Mutating a minibinder against a Clostridium UPF0237 protein

The target is UPF0237 protein SAMN02745163_00613 from Clostridium, or possibly one domain of it: MKAVVTVIGKDRVGIIYDVSKILAESDINIINISQTIMDGYFTMIMITEIDNSTKNISEIKDIFDKFSKNSNLDVKVQHEDIFNSMHKI

The starting design is a 94-residue minibinder: SKKARLIYLINGAEKVLSKLEDGLDKINKGLVPDKKESIIQVMVEVVDLADSVYEIYLLIKKVDSPYLRKRVKSVFARHKNILFEAKNLMKENQ

Co-folded model of the target and the binder:
């Protein structure tokens, strides 16, 4: 199962490190990263593999919600199926 | 009921999608006072909409309606297209 992690907020040092640390501590593999900085705003979209994680997607969402509050970043964790679901319905 | 919830979410998503499509049109025509800020706002809102789109995805599997399925396919395509366009605008204007 794949999850999409989206990070949006004011650019600062260490955003990628902080997000990647949470993913690594949750045993989540990063498959693809796309990031852009525009006028001081950071955006990053990560495709991740969560099949080997000991945490379900709800638990991962909760961890990133806490991170969002503490970091002034908007972090969303969403099923990849949202982005690929046209072929499934 | 699941069908009532689904219709409610589809209606809401369609309204947001129309707003974002209009916003992108205005951005591309140079009709906004701050292009970069407007692009960021579209990106934030299209990402925020994804939670509703996901709930629509879960519910459409449980509802047997060819009509609603057609609307949902349109919602998914429009959401995906807006996200793609917002990403491209960010790259072009960084």
């Amino acid at each position: 199962m794949k999850a999409v992690v989206t990070v949006i907020g004011k650019d600062r040092v260490g955003i990628i490190y902080d997000v990647s640390k949470i993913l690594a501590e949750s045993d989540i593999n990063i498959i693809n990263i796309s990031q852009t900085i525009m006028d001081g705003y950071f955006t990053m979209i990560m495709i991740t593999e969560i099949d080997n994680s000991t945490k379900n997607i709800s638990e991962i969402k909760d961890i990133f919600d806490k991170f969002s509050k503490n970091s002034n970043l908007d972090v969303k964790v969403q099923h990849e199926d949202i982005f690929n679901s046209m072929h499934k319905i | 009921s699941k069908k009532a919830r689904l219709i409610y979410l589809i209606n809401g998503a369609e309204k947001v999608l129309s707003k974002l499509e209009d916003g992108l049109d205005k951005i591309n025509k140079g009709l906004v006072p701050d292009k970069k800020e407007s692009i960021i706002q579209v990106m934030v809102e299209v990402v925020d909409l994804a939670d509703s789109v996901y709930e629509i995805y879960l519910l459409i599997k449980k509802v047997d309606s060819p009509y609603l399925r057609k609307r949902v396919k349109s919602v998914f395509a429009r959401h995906k297209n807006i996200l793609f366009e917002a990403k491209n605008l960010m790259k072009e204007n960084q």

The binder's second and third helices lie against target strands bearing T6, I8, T43, I45, K76 and Q78. They also reach the target's M38 and Y41, its helical I82 and F83, and its loop residue I89. However plausible they look, all structures and binding effects here come from computation, and none is measured. Mutations are always in the binder, and each mutant is compared with the parent, the best design so far.

1. Q: Is A50I with Y54W predicted to be better, worse or a tie? A: Far better, and both mutations enter the parent. In helix 2, A50 hardly reaches the target, whereas isoleucine rests against target K76 and Q78, plausibly filling spare room. Position 54 gives up a hydrogen bond to target H79, and the tryptophan lies against target I57 and K61 instead. The whole pose shifts, so neither mutation can claim the gain alone.

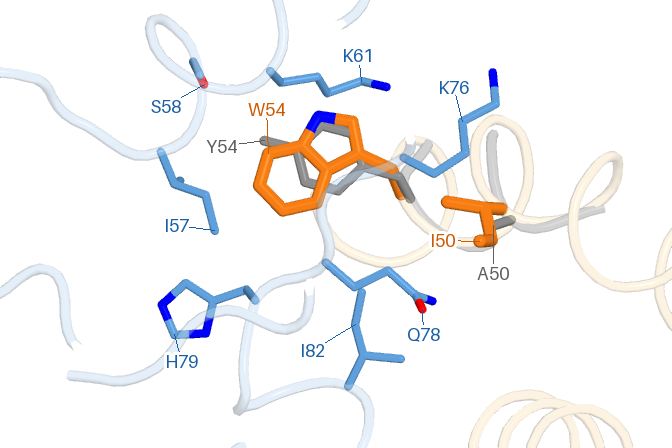
Y54W and A50I near target I57, K61, K76 and Q78, with the old binder laid onto the new pose, old side chains gray, new ones orange and target residues blue. Throughout, dashed lines are the polar contacts of just the one model drawn; the text counts only contacts that most of the models share.

2. Q: What is the expected binding consequence of L83I? A: Reduced binding, so leucine stays. From helix 3, L83 sits against target I45 and F83. Isoleucine only grazes target I45 and Q78, and the binder's neighboring F84 loses I45 too. The two side chains are isomers, but branching nearer the backbone seems to fit this hydrophobic patch poorly.

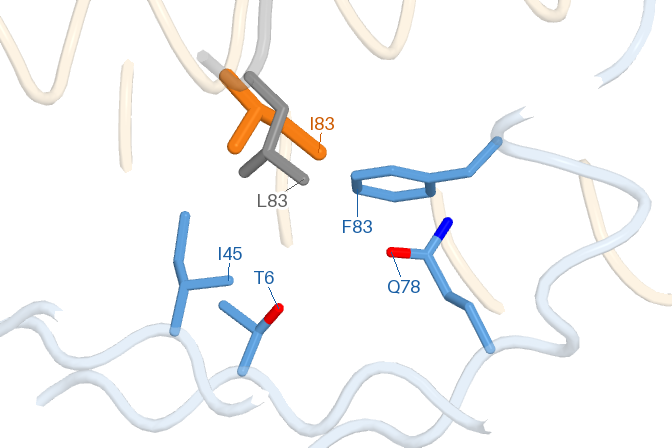
L83I beside target I45, Q78 and F83.

3. Q: Would H79Y with L83Y count as affinity-maturing? A: No, predicted affinity erodes, and neither is kept. In helix 3, position 79 trades a hydrogen bond to target Q78 for contact with target F83. Tyrosine at 83 retains leucine's partners and adds a hydrogen bond to target T6, but the binder's W54 leaves target I57 and K61. The added bulk may disturb how helix 2 sits.

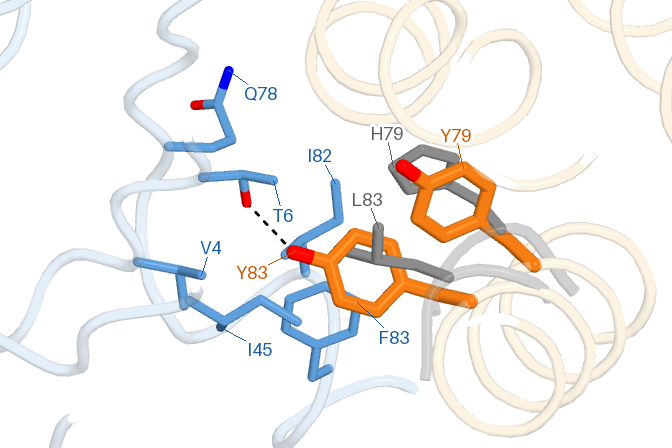
L83Y and H79Y among target T6, I45, Q78 and F83.

4. Q: Is binding preserved with D51Y and M90V? A: No, it is predicted to fall sharply, and the parent stands. D51 in helix 2 forms salt bridges with target K61 and K76. Tyrosine touches both lysines and hydrogen-bonds to target D65 and the V77 backbone, but offers no negative charge. In helix 3, the shorter V90 keeps target M38 and swaps T43 for T36. Losing the salt bridges is a likely cost, though valine may contribute.

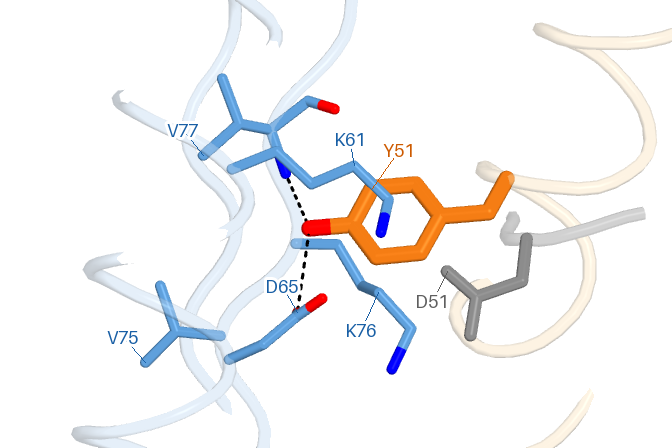
D51Y near target K61, D65, K76 and V77.

5. Q: Better, worse or a tie for I50V with L83I? A: Far worse in the prediction, so both are dropped. V50 still meets target K76 and Q78, while I83 again loosens contact with target I45 and F83. L83I alone costs less, which suggests that trimming a carbon from position 50 adds to the penalty even though its partners are unchanged.

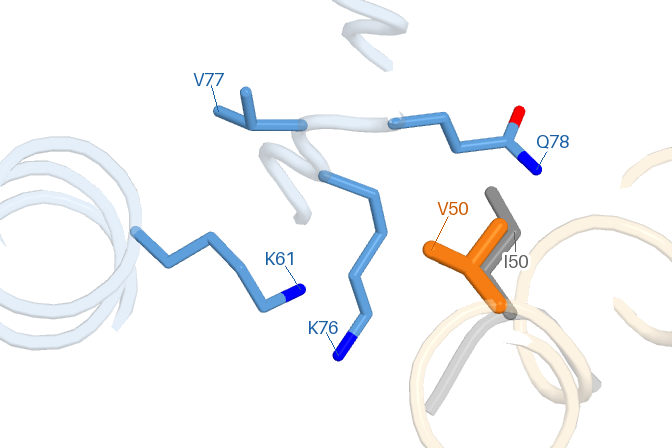
I50V beside target K76 and Q78.

6. Q: What do Y57F and L83F do to binding? A: They reduce it in the model, and neither is retained. In helix 2, F57 stays against target D81, I82 and I89 but lacks the hydroxyl that hydrogen-bonds to D81. Phenylalanine at 83 adds target T6 to leucine's partners, while the binder's F84 loses target I45. Either the missing bond or crowding by the new ring could be responsible.

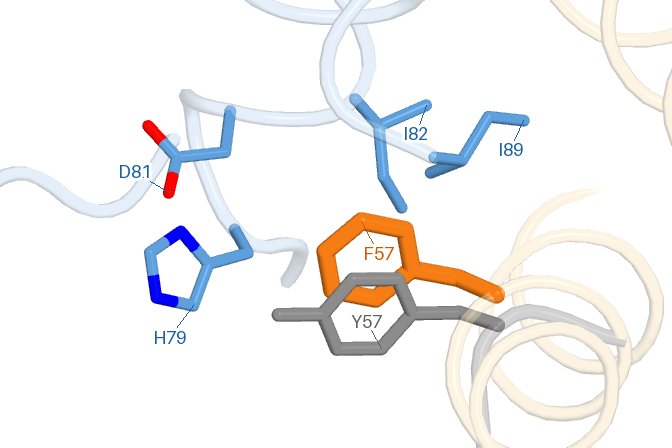
Y57F near target D81, I82 and I89.

7. Q: Does V47I mature affinity? A: No, computed affinity declines, so valine remains. Both side chains reach from helix 2 to target I8, but in the mutant the binder's V44 loses target Y41. Space may be tight here, although the contacts do not clearly explain the loss.

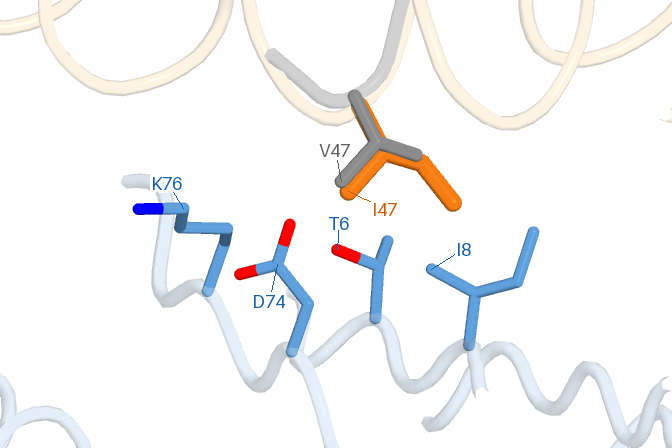
V47I beside target T6 and I8.

8. Q: Does binding survive M43L with H79S? A: The prediction is far worse, and the pair is discarded. In the parent, M43 of helix 2 lies against target I8 and T43, and the binder's H79 hydrogen-bonds to target Q78. The mutant cannot be placed reliably on the target, so we have no new contacts to read and cannot divide the blame.

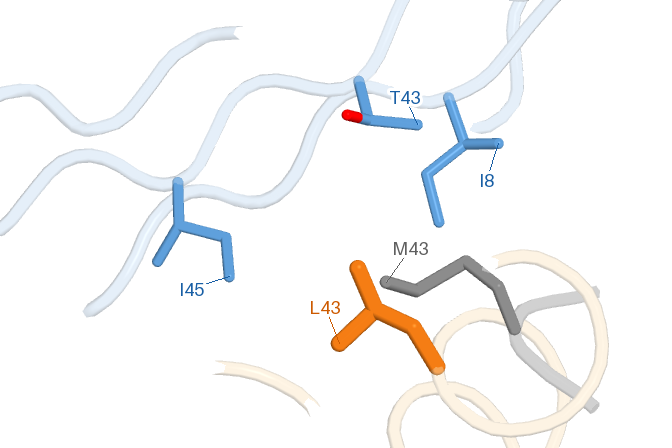
The site of M43L, with target I8, T43 and I45.

9. Q: Which label fits K87H: better, worse or tie? A: Better, as predicted, and it joins the parent. In helix 3, lysine hydrogen-bonds to target S34 and T36 while lying against Q35, T43 and I45. Histidine keeps that packing and bonds instead to the side chain and backbone of S34 and to T43. The binder's K91 also gains contact with target S34 and T36. A compact ring seems to suit this partly polar strand surface better than a flexible, charged chain.

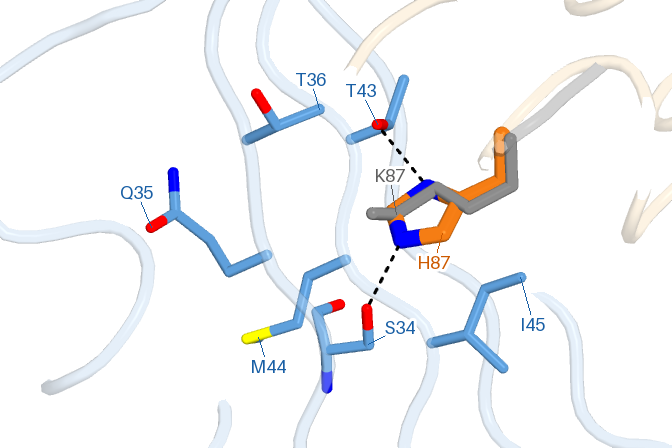
K87H among target S34, Q35, T36, T43 and I45.

10. Q: How would you summarise the effect of Y57F with H87R? A: Reduced predicted binding, leaving the parent unchanged. F57 again forfeits the hydrogen bond to target D81. Arginine keeps a bond to target S34 and contact with I45, but loses Q35 and T43. That fits a preference for a ring at 87, though Y57F could account for some or all of the loss.

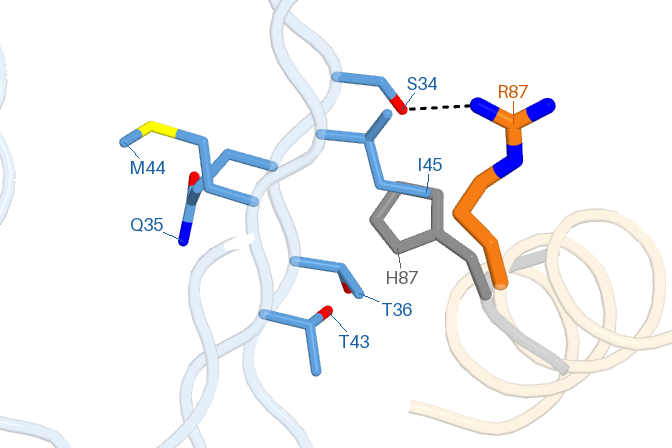
H87R near target S34, T43 and I45.

11. Q: Is V44Y with W54E an affinity-maturing change? A: Yes, modelled affinity improves, and both are carried forward. In helix 2, Y44 spans target I8 and Y41, where valine reaches only Y41. Glutamate at 54 leaves target I57 and K61 to lie along Q78 and hydrogen-bond with the side chain and backbone of target H79. Broader hydrophobic cover and new polar bonds are both plausible benefits, and we cannot separate them.

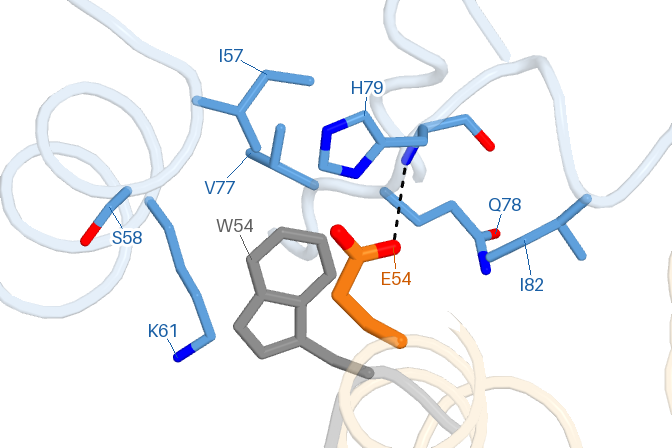
W54E near target I57, K61, Q78 and H79.

12. Q: Is binding preserved in the V47W mutant? A: No, predicted binding drops steeply, and valine stays. Beyond target I8, tryptophan reaches T6, V7 and D74 and hydrogen-bonds to the D74 backbone. But the binder's M43, I50 and L83 lose target I8, T6 and I45, respectively. As isoleucine also loses here, we can infer that extra bulk at 47 compromises the surrounding fit.

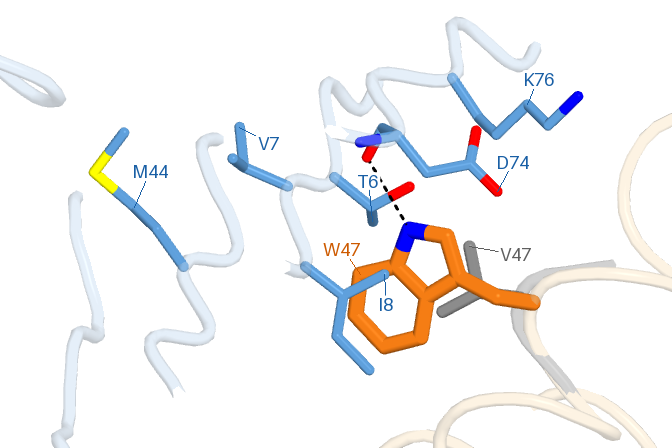
V47W against target T6, V7, I8 and D74.

13. Q: Are E54D and H87F together better, worse or a tie? A: A predicted tie, so the parent stands. Aspartate keeps the hydrogen bonds to target H79 and adds a salt bridge with K61. Phenylalanine covers much the same target surface as histidine, without its hydrogen bonds. Ring shape may matter more than those bonds at 87, unless a gain at 54 hides a loss.

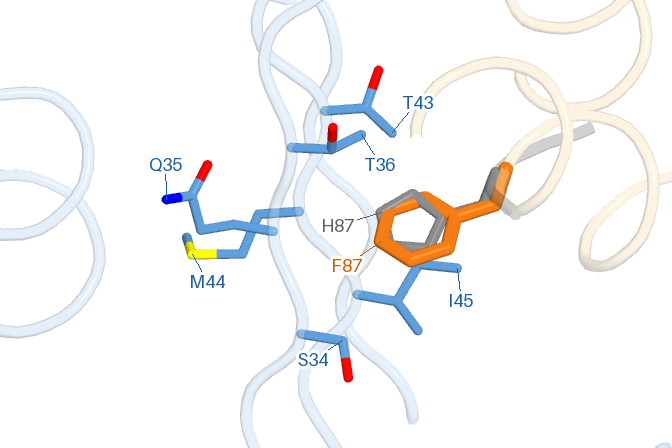
H87F among target S34, Q35, T36, T43 and I45.

14. Q: What follows for binding from K36A with R69N? A: Essentially unaltered binding in the model, and neither is adopted. In helix 2, alanine keeps target M38 but loses D39. In helix 3, asparagine touches target I89 as arginine does. These long, charged side chains at opposite ends of the site appear to contribute little.

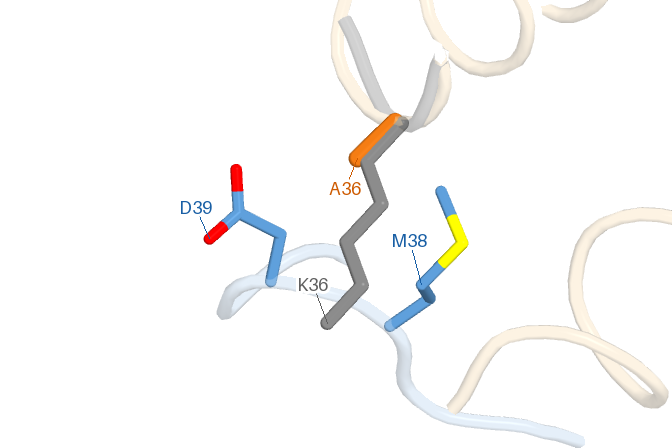
K36A beside target M38 and D39.

15. Q: Would M43A mature affinity? A: No, predicted affinity stays flat, and methionine is retained. Alanine loses target T43 and only brushes I8, so methionine's contacts seem dispensable in this parent. Perhaps the binder's Y44, which also covers I8, compensates. Lost methionine contacts alone are therefore a doubtful explanation for the result of M43L with H79S.

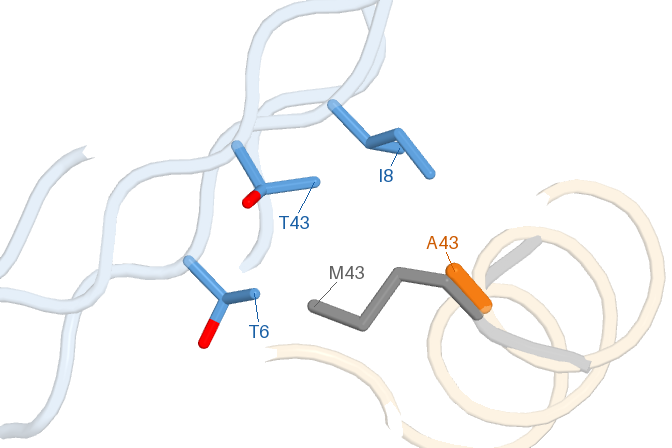
M43A near target I8 and T43.

16. Q: Does binding hold up with I50L and K80F? A: No, it is predicted to weaken, and both are set aside. Leucine meets target T6, K76 and Q78 just as isoleucine does. In helix 3, F80 still touches target F83 but cannot make lysine's hydrogen bond to its backbone. That lost bond or the altered shape at 50 could explain the decline.

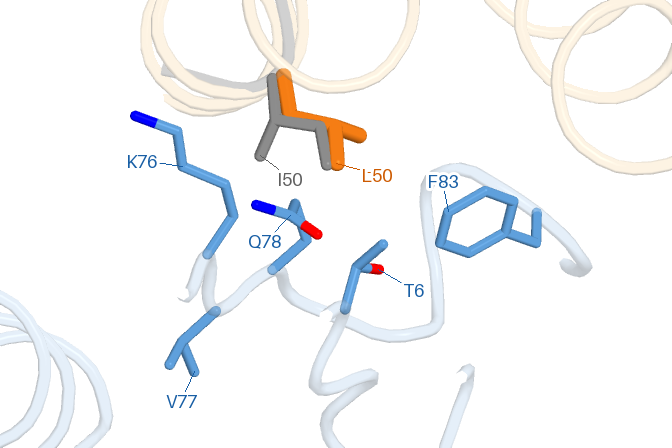
I50L beside target T6, K76 and Q78.

17. Q: How would you tag R69E: better, worse or tie? A: A tie by prediction, so arginine stays. Arginine rests against target I89, while glutamate scarcely reaches it. Even reversing the charge makes little difference, suggesting that this edge position carries little of the interface.

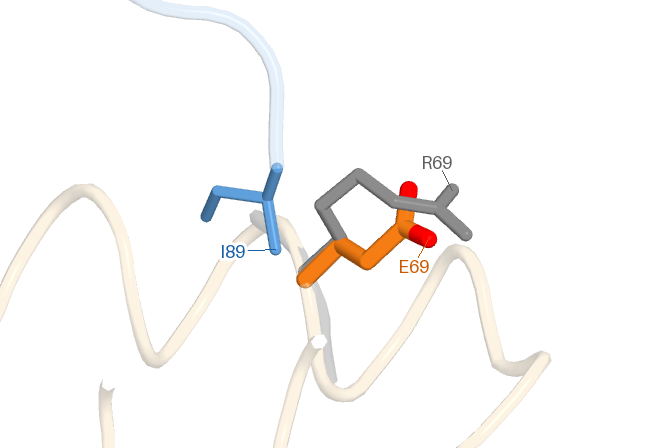
R69E near target I89.

18. Q: What is the binding consequence of E54K with K91L? A: Greatly reduced binding is expected, and neither is kept. K54 loses the hydrogen bonds to target H79, bonds to the V77 backbone instead, and brings a positive charge close to target K61. The binder's D51 also loses its salt bridge with K61. In helix 3, L91 touches target T36 as lysine does. Repulsion at 54 is the likelier cause, though it is not tested alone.

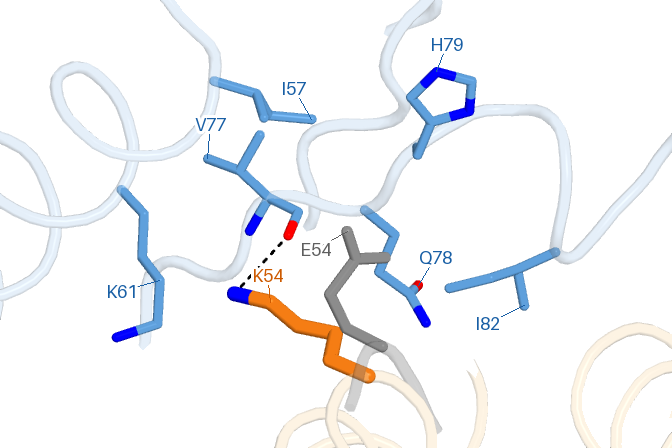
E54K near target K61, V77 and H79.

19. Q: Do R69K and H79F mature affinity? A: No, computed affinity is about level, and the parent is retained. K69 makes only glancing contact with target I89. Phenylalanine at 79 settles against target Q78 and F83, which histidine hardly reaches in this parent. The added contact brings no evident gain, for reasons the structure leaves unclear.

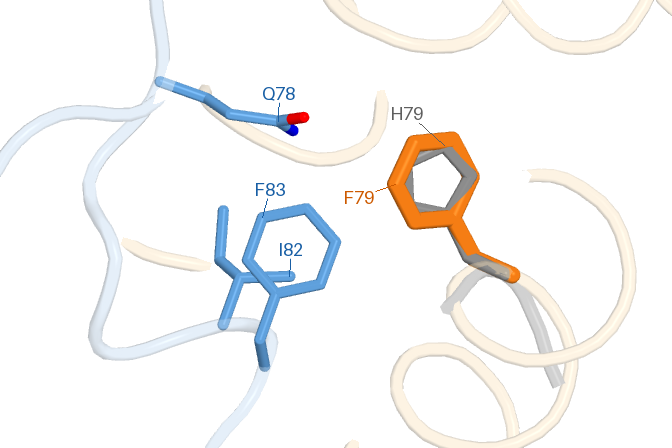
H79F near target Q78, I82 and F83.

The best design overall is mutant 11, which differs from the start by V44Y, A50I, Y54E and K87H. It is predicted to bind far better than the starting design, with a confidently modelled interface: SKKARLIYLINGAEKVLSKLEDGLDKINKGLVPDKKESIIQVMYEVVDLIDSVEEIYLLIKKVDSPYLRKRVKSVFARHKNILFEAHNLMKENQ

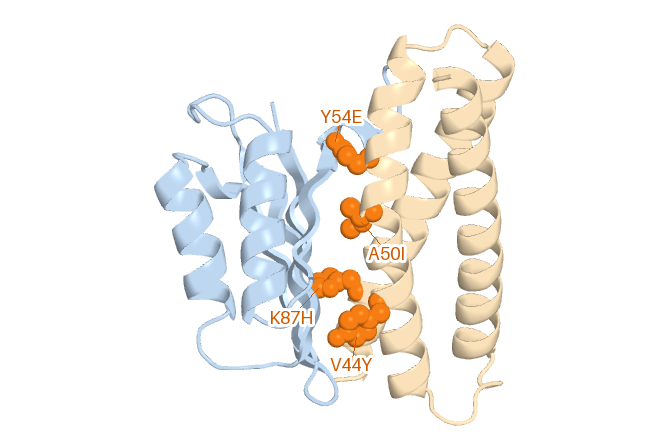
The final complex, with the target pale blue, the binder pale orange and side chains that differ from the start as orange spheres.

So what does this target want from a binder? Along helix 2, the predictions favor a small valine at 47 against target I8, and isoleucine at 50 against target T6, K76 and Q78. They favor acidic side chains at 51, facing target K61 and K76, and at 54, bonding to target H79. Tyrosines appear to suit position 44, over target I8 and Y41, and position 57, bonding to target D81. Along helix 3, they favor leucine at 83 against target I45 and F83, and a compact ring such as histidine at 87 over target S34 and T43. Lysine at 80, bonded to the target F83 backbone, may also be worth keeping. The single mutations at 47, 83 and 87 give the firmest evidence, while the other preferences rest on paired changes.

Binder positions 36 and 69 look tolerant, and 43 accepts alanine in the final design. The predictions argue against enlarging 47, putting isoleucine at 83, removing the acid at 51 or placing a positive charge near target K61. Larger side chains that reach more of the target often fare worse when their neighbors lose contact.